The starting design was a 90-residue minibinder that laid two helices against a largely helical surface of its target, a Ni2+-binding GTPase from Paenibacillaceae (the sequence may be just one domain).

Target sequence: MSKDVDPAAYREMLEQANLGDAERQLLLELIDQFEQVSAENDRLRKALLRESSQNRSRMSTKLKEALYE

Starting design: NAIIIFIIHLIEAIATALILNFKRARALGASEEELERIKKQYKKIVKLIKKLIKAVKKSHGDDEEDKELIKELEEKFEAFKEKVEEAMNQ

Predicted starting complex, target first:
């Protein structure tokens, strides 16, 4: 999960910010994409943890790097 | 001015998440179709950021304080593309 970006808090800030309509809409779309990417990130992290539990002795450096951000 | 700083931070967060998603999917043995879907998501995000930067420059380009931040935003966007593409091409 991103450390410095909370989508709900930032959506609220954007509603109060003095932004043009185009800027606001594009930024909301970008935040929506970030939420989709973040949800997928969490799903993949959990899947890798299950894989590493089952294949402990064969866990590659590649898998270890993917688990640790 | 605060909004430009926010966009910079958001781009950095997106880069980190995309790189991890691609690396994690690959480590799990994802199909070429799934890896391609992640690349398409990246390309969609690149298009959104390009449009957003254009809108920001149009709205804020005359403000001297914002000009420096806009330059930083453009630099961070180029760095974003470089980092993600390096990860996806390796």

The binder's first helix set Ile3, Phe6, Ile7, Leu10 and Ile14 against a hydrophobic strip that included target Leu19, Leu27, Leu30 and Phe34. Further along, binder Asn21 and Arg24 hydrogen-bonded to target Asn41. The second helix followed a more polar edge, past target Glu23, Glu29, Gln33 and Glu40.

All structures and effects on binding here are a model's predictions, not measurements. Each mutant carried replacements in the binder and was compared with the reference, the best design so far.

## Mutant 1: positions 45 and 48

With isoleucine 45 to valine and leucine 48 to arginine in place, the binder was predicted to bind about as well as the reference. Val45 still met target Gln33. Arg48 stayed against target Glu29 and Leu30, adding a salt bridge to Glu29 and a hydrogen bond to Gln33. Such polar bonds compete with water, which may have limited their value.

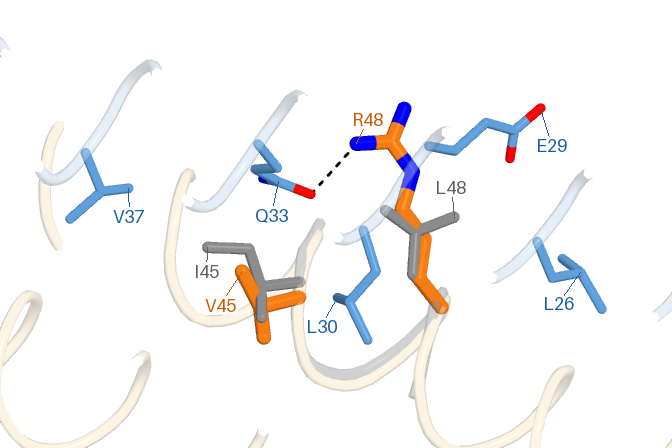
Leucine 48 to arginine and isoleucine 45 to valine, with old side chains gray, new ones orange, and target residues including Glu29, Leu30 and Gln33 blue. In every panel, a dashed line is a polar contact in that particular model; the text goes by what most predictions agree on, which may be fewer bonds.

## Mutant 2: positions 3 and 14

For isoleucine 3 to leucine with isoleucine 14 to tyrosine, predicted affinity stayed level. Leu3 only grazed target Leu19 and Leu27, where isoleucine had rested. Tyr14 kept target Leu30 and Phe34, hydrogen-bonded to their backbone and reached Gln33. Gains and losses may have cancelled.

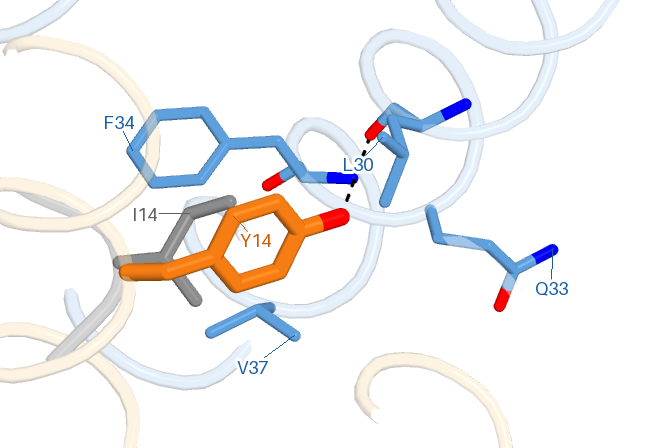
Isoleucine 14 to tyrosine, beside target Leu30, Gln33 and Phe34.

## Mutant 3: positions 23 and 24

Lysine 23 to methionine with arginine 24 to valine brought no predicted change from the reference. Position 23 made no lasting target contact in either form. Val24 gave up target Arg45 and the hydrogen bonds to Asn41 but kept Leu44 and Leu48, suggesting those bonds were dispensable.

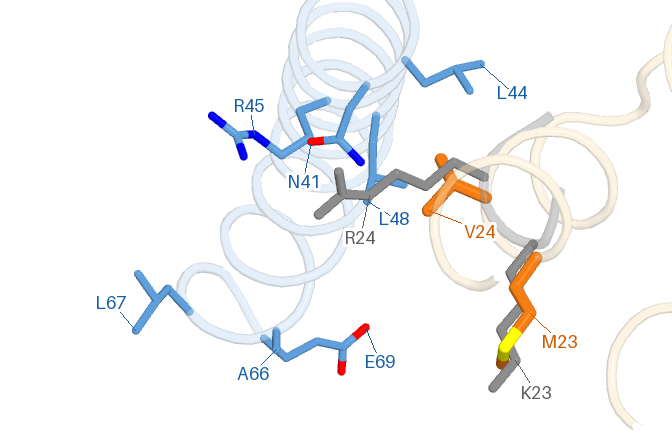
Arginine 24 to valine and lysine 23 to methionine, with target Asn41, Leu44 and Leu48.

## Mutant 4: positions 9 and 55

The computed verdict on histidine 9 to isoleucine with alanine 55 to histidine was neutral. Position 9, previously free of the target, now brushed its Val5 and Tyr10. His55 traded target Glu23 for Ala22 and Leu26, while binder Phe6 lost target Leu27 and Ile31, so contact seemed mainly to have moved around.

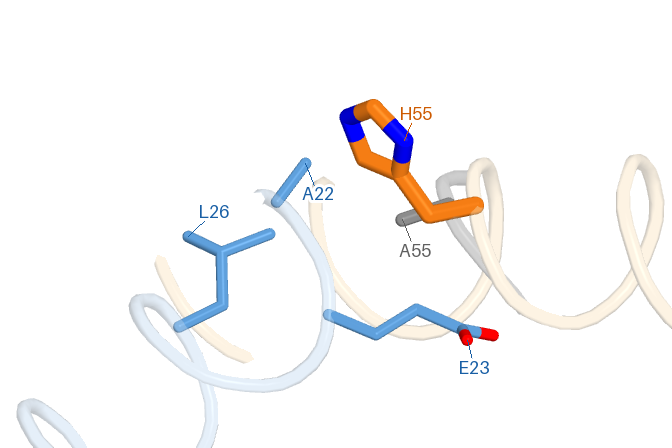
Alanine 55 to histidine, near target Ala22, Glu23 and Leu26.

## Mutant 5: positions 24 and 56

The binder with arginine 24 to aspartate and valine 56 to glutamine was expected to bind as avidly as the reference. Asp24 exchanged the bonds to target Asn41 for a salt bridge with target Arg45. Gln56 turned a simple contact with target Glu23 into a hydrogen bond, but binder His60 lost its own bond there. These looked like even trades.

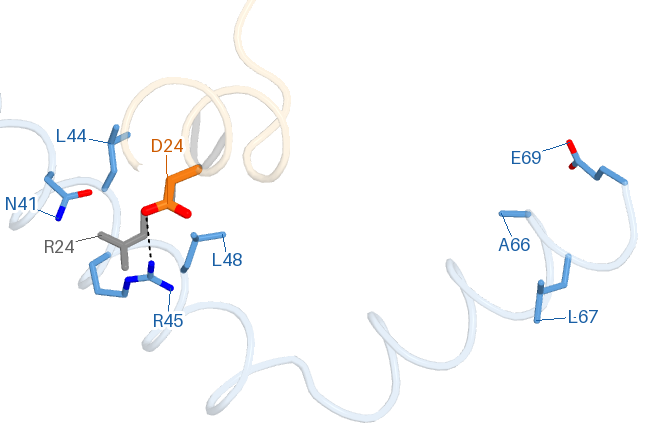
Arginine 24 to aspartate, with target Asn41, Leu44, Arg45 and Leu48.

## Mutant 6: positions 28 and 60

With leucine 28 to phenylalanine and histidine 60 to tyrosine, modelled binding was much the same. Phe28 kept target Ala47 and Leu48 and swapped Glu51 for Leu44. Tyr60 dropped the hydrogen bond to target Glu23 and merely skimmed Asn18 and Leu19. The extra bulk brought no evident benefit.

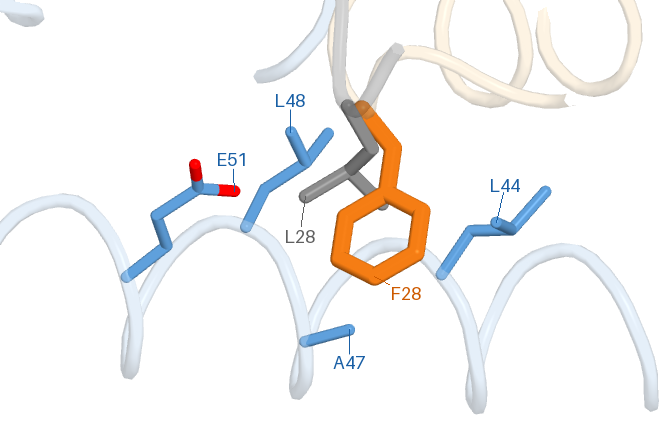
Leucine 28 to phenylalanine, near target Leu44, Ala47, Leu48 and Glu51.

## Mutant 7: positions 21 and 24

For asparagine 21 to threonine with arginine 24 to proline, predicted affinity fell. Asn21 had hydrogen-bonded to target Asn41 and the backbone of Val37, whereas Thr21 only leaned on target Glu40. Pro24 also lost its bonds to target Asn41 and scarcely reached Leu44. Proline lacks the backbone hydrogen a helix needs, and branched threonine suits helices poorly. Helix strain, lost contacts or both could be responsible, and neither replacement was tested alone.

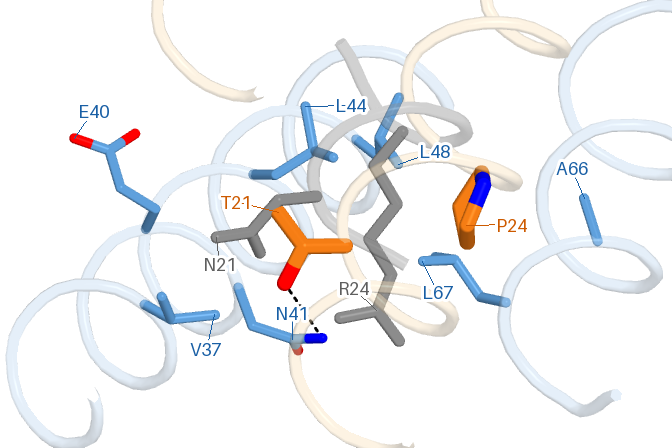
Asparagine 21 to threonine and arginine 24 to proline, with target Val37, Glu40, Asn41 and Leu44.

## Mutant 8: positions 14 and 59

Isoleucine 14 to asparagine with serine 59 to arginine amounted to no predicted change. Asn14 kept target Phe34 but let go of Leu30. Arg59 replaced a hydrogen bond to target Glu23 with a salt bridge, perhaps an interaction of similar worth.

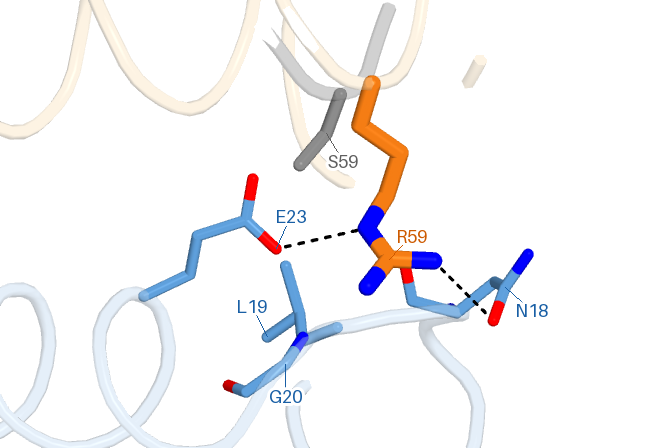
Serine 59 to arginine, near target Leu19 and Glu23.

## Mutant 9: positions 3 and 44

Isoleucine 3 to valine with lysine 44 to histidine was computed to be inconsequential. The shorter Val3 held target Leu19 but no longer reached Leu27, and His44 lay against target Gln33 as lysine had. Neither the extra carbon at position 3 nor lysine's charge seemed essential.

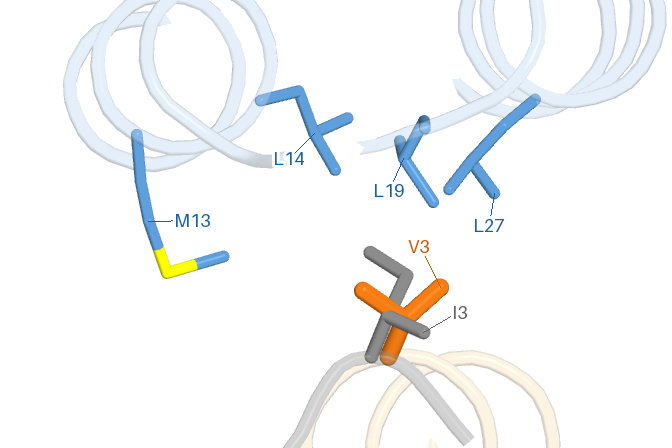
Isoleucine 3 to valine, with target Leu19 and Leu27.

## Mutant 10: positions 24 and 44

The binder with arginine 24 to alanine and lysine 44 to threonine was expected to hold the target as tightly as the reference. Even Ala24 reached target Leu44 and Leu48, while Thr44 kept only a faint contact with target Gln33. Both long side chains apparently contributed less than their contacts implied.

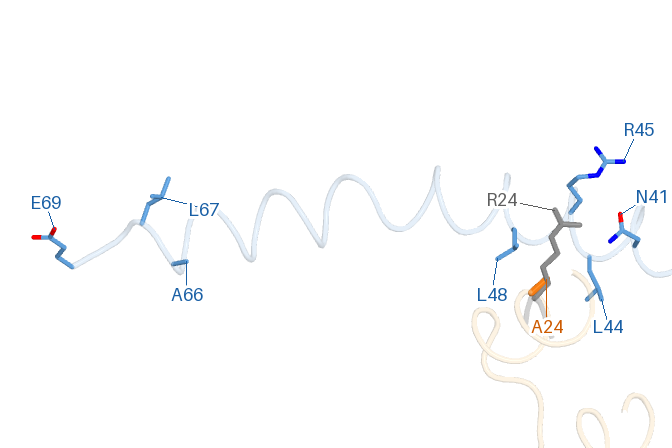
Arginine 24 to alanine, beside target Asn41, Leu44 and Leu48.

## Mutant 11: positions 21 and 59

With asparagine 21 to aspartate and serine 59 to aspartate in place, predicted binding was about the same. This was despite like charges meeting, Asp21 near target Glu40 and Asp59 near target Glu23. Aspartate is shaped like asparagine, and Asp21 kept target Asn41 and Leu44, with a hydrogen bond to the Asn41 backbone. Threonine had lost these, so shape may matter more than charge here.

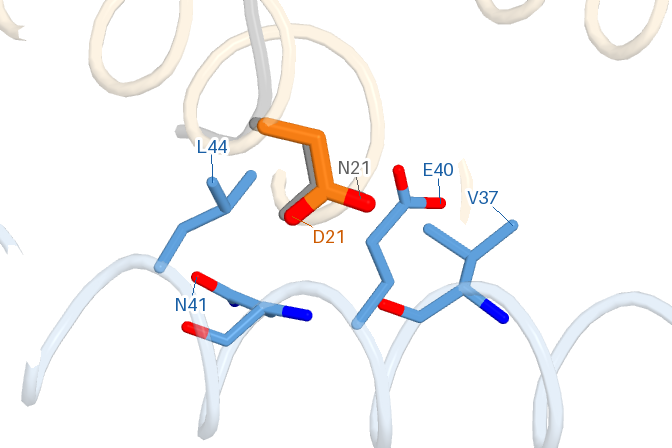
Asparagine 21 to aspartate, among target Val37, Glu40, Asn41 and Leu44.

## Mutant 12: positions 20 and 25

For leucine 20 to arginine with alanine 25 to glutamate, computed affinity held steady. Leu20 had hardly met target Asn41, whereas Arg20 rested on it and hydrogen-bonded to the backbone of target Glu69. That residue ends the chain and may be too mobile to offer much. Glu25 touched target Leu44 as alanine had. The starting design remained the reference.

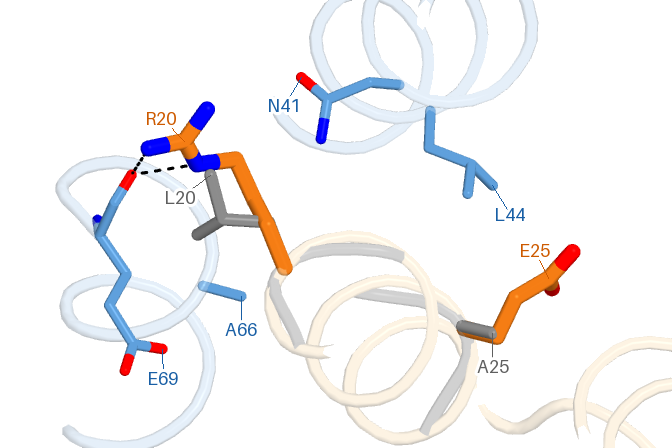
Leucine 20 to arginine and alanine 25 to glutamate, with target Asn41, Leu44 and Glu69.

## Mutant 13: positions 14 and 55

Isoleucine 14 to serine with alanine 55 to leucine was a predicted improvement on the reference, and both replacements were carried forward. Ala55 had touched only target Glu23, while Leu55 also covered Ala22 and Leu26. Ser14 withdrew from target Leu30 and nearly from Phe34. Elsewhere, binder Ala17 gained target Val37, and binder Phe6 lost target Leu27 and Ile31.

Leucine may have buried more nonpolar surface, or the small serine may have let the helices settle differently. The pair changed together, so neither could take the credit alone.

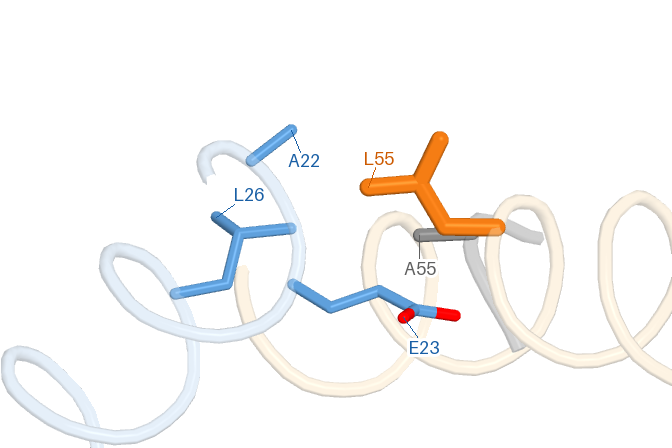
Alanine 55 to leucine, near target Ala22, Glu23 and Leu26.

## Mutant 14: positions 3 and 44

The computed verdict on isoleucine 3 to methionine with lysine 44 to aspartate was unfavorable. Met3 kept target Leu19 and Leu27 and added Glu23, but Asp44 lost target Gln33. Threonine had weakened that contact without apparent cost, so the contacts explain little. Aspartate's low helix propensity, or its charge beside an acidic stretch of the target, might have hurt, though methionine cannot be excluded.

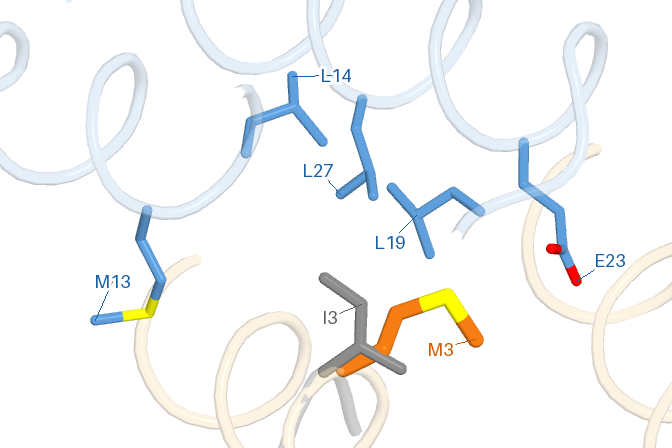
Isoleucine 3 to methionine, with target Leu19, Glu23 and Leu27.

## Mutant 15: positions 6 and 17

The binder with phenylalanine 6 to methionine and alanine 17 to leucine was expected to bind more avidly, and it became the reference. Ala17 had reached only target Val37, whereas Leu17 nestled among target Phe34, Val37, Ser38 and Asn41. The flexible Met6 kept target Tyr10 and Met13 and added Leu14. Binder Asn21 gained a hydrogen bond to target Asn41, while binder Arg24 lost one to that residue's backbone.

Filling spare room at position 17 with a helix-friendly hydrophobic side chain is a plausible explanation, but a better fit at position 6 could also account for the gain.

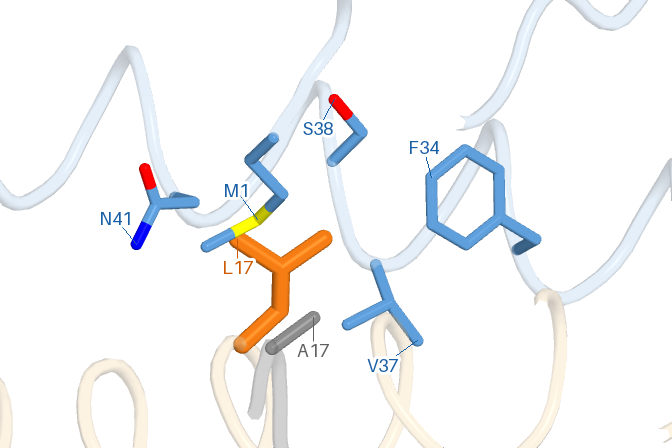
Alanine 17 to leucine, among target Phe34, Val37, Ser38 and Asn41.

## Mutant 16: positions 17 and 24

With leucine 17 to methionine and arginine 24 to isoleucine, the binder was predicted to match the new reference. Met17 kept target Val37 and Asn41 but lost Phe34 and Ser38, and Ile24 traded target Arg45 for Leu44. Leucine's exact set of contacts therefore seemed unnecessary, unless isoleucine compensated.

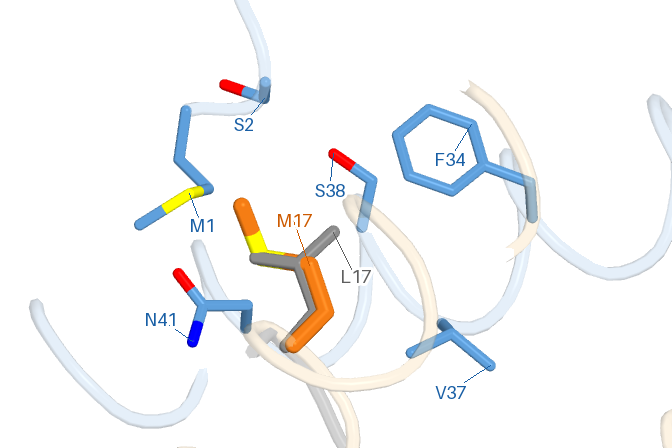
Leucine 17 to methionine, with target Phe34, Val37, Ser38 and Asn41.

## Mutant 17: positions 51 and 59

For lysine 51 to arginine with serine 59 to arginine, modelled affinity stayed level. Arg51 lay on target Leu26 just as lysine had. Arg59 again turned the hydrogen bond with target Glu23 into a salt bridge, with no sign that charge pairing helped.

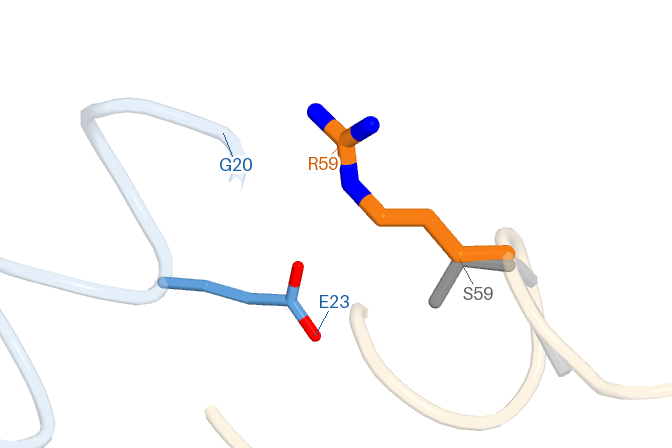
Serine 59 to arginine, beside target Gly20 and Glu23.

## Mutant 18: positions 2 and 24

Alanine 2 to proline with arginine 24 to tyrosine made no predicted difference. Pro2, like alanine, only brushed target Met13, and proline is usually easier to accommodate at the start of a helix than further in. Tyr24 kept target Arg45 and Leu48 and added Leu44, at a position that had already accepted very different side chains.

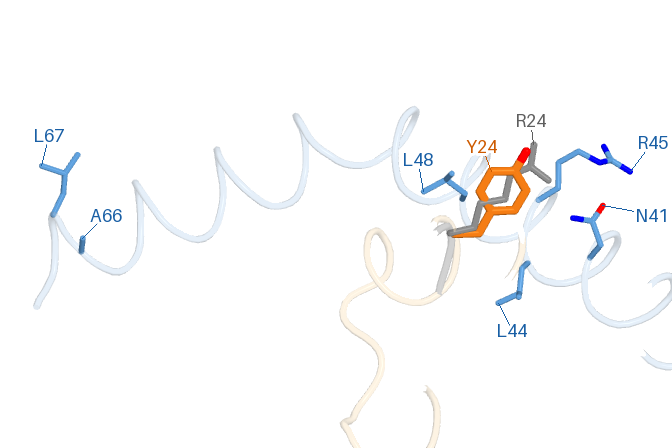
Arginine 24 to tyrosine, near target Leu44, Arg45 and Leu48.

## Mutant 19: positions 55 and 56

Leucine 55 to alanine with valine 56 to alanine was computed to be neutral. Ala55 lost target Ala22 but kept Glu23, Ala56 gave up a slight contact with Glu23, and binder Ile3 regained target Leu27. Undoing Leu55 without a clear cost weakened the case that it alone drove the gain in mutant 13. Ser14 may have mattered, although the other replacements now present cloud the comparison.

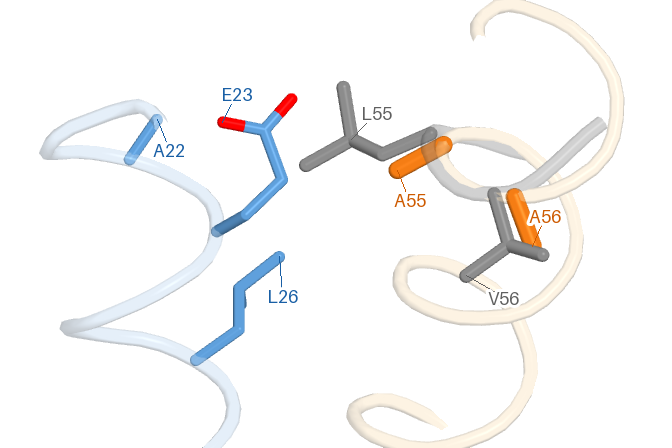
Leucine 55 to alanine and valine 56 to alanine, with target Ala22, Glu23 and Leu26.

## The final design

The best design overall was mutant 15: NAIIIMIIHLIEASATLLILNFKRARALGASEEELERIKKQYKKIVKLIKKLIKLVKKSHGDDEEDKELIKELEEKFEAFKEKVEEAMNQ

It carried phenylalanine 6 to methionine, isoleucine 14 to serine, alanine 17 to leucine and alanine 55 to leucine. It was predicted to bind far better than the starting design, and its interface was modelled with confidence.

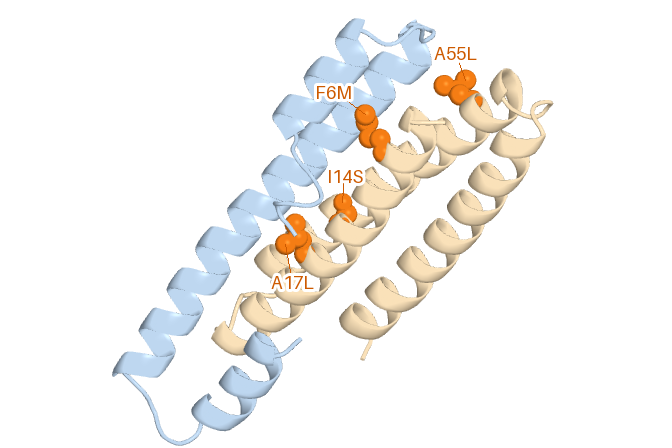
The final complex, with the target pale blue, the binder pale orange and the side chains that differ from the start as orange spheres.

The predictions favor a hydrophobic first-helix face running along the target from Tyr10 and Met13, through Leu27, Leu30 and Phe34, to Leu48. Binder Ile3, Met6, Ile7, Leu10, Leu17, Leu18 and Leu28 supplied it, while Leu48, Ile49 and Leu52 on the binder's second helix closed around target Leu30. The favored combinations were methionine at 6 with leucine or methionine at 17, and a small serine at 14 with leucine at 55, though that leucine may be dispensable.

At binder position 21, they favor asparagine or the similarly shaped aspartate, able to hydrogen-bond to target Asn41. Position 24 accepted small, large and charged side chains, and new salt bridges to target Glu23, Glu29 or Arg45 brought no predicted gain. The pairings to avoid are threonine at 21 with proline at 24, and methionine at 3 with aspartate at 44. On general chemical grounds, the proline within a helix and the aspartate near the target's acidic edge deserve the most suspicion.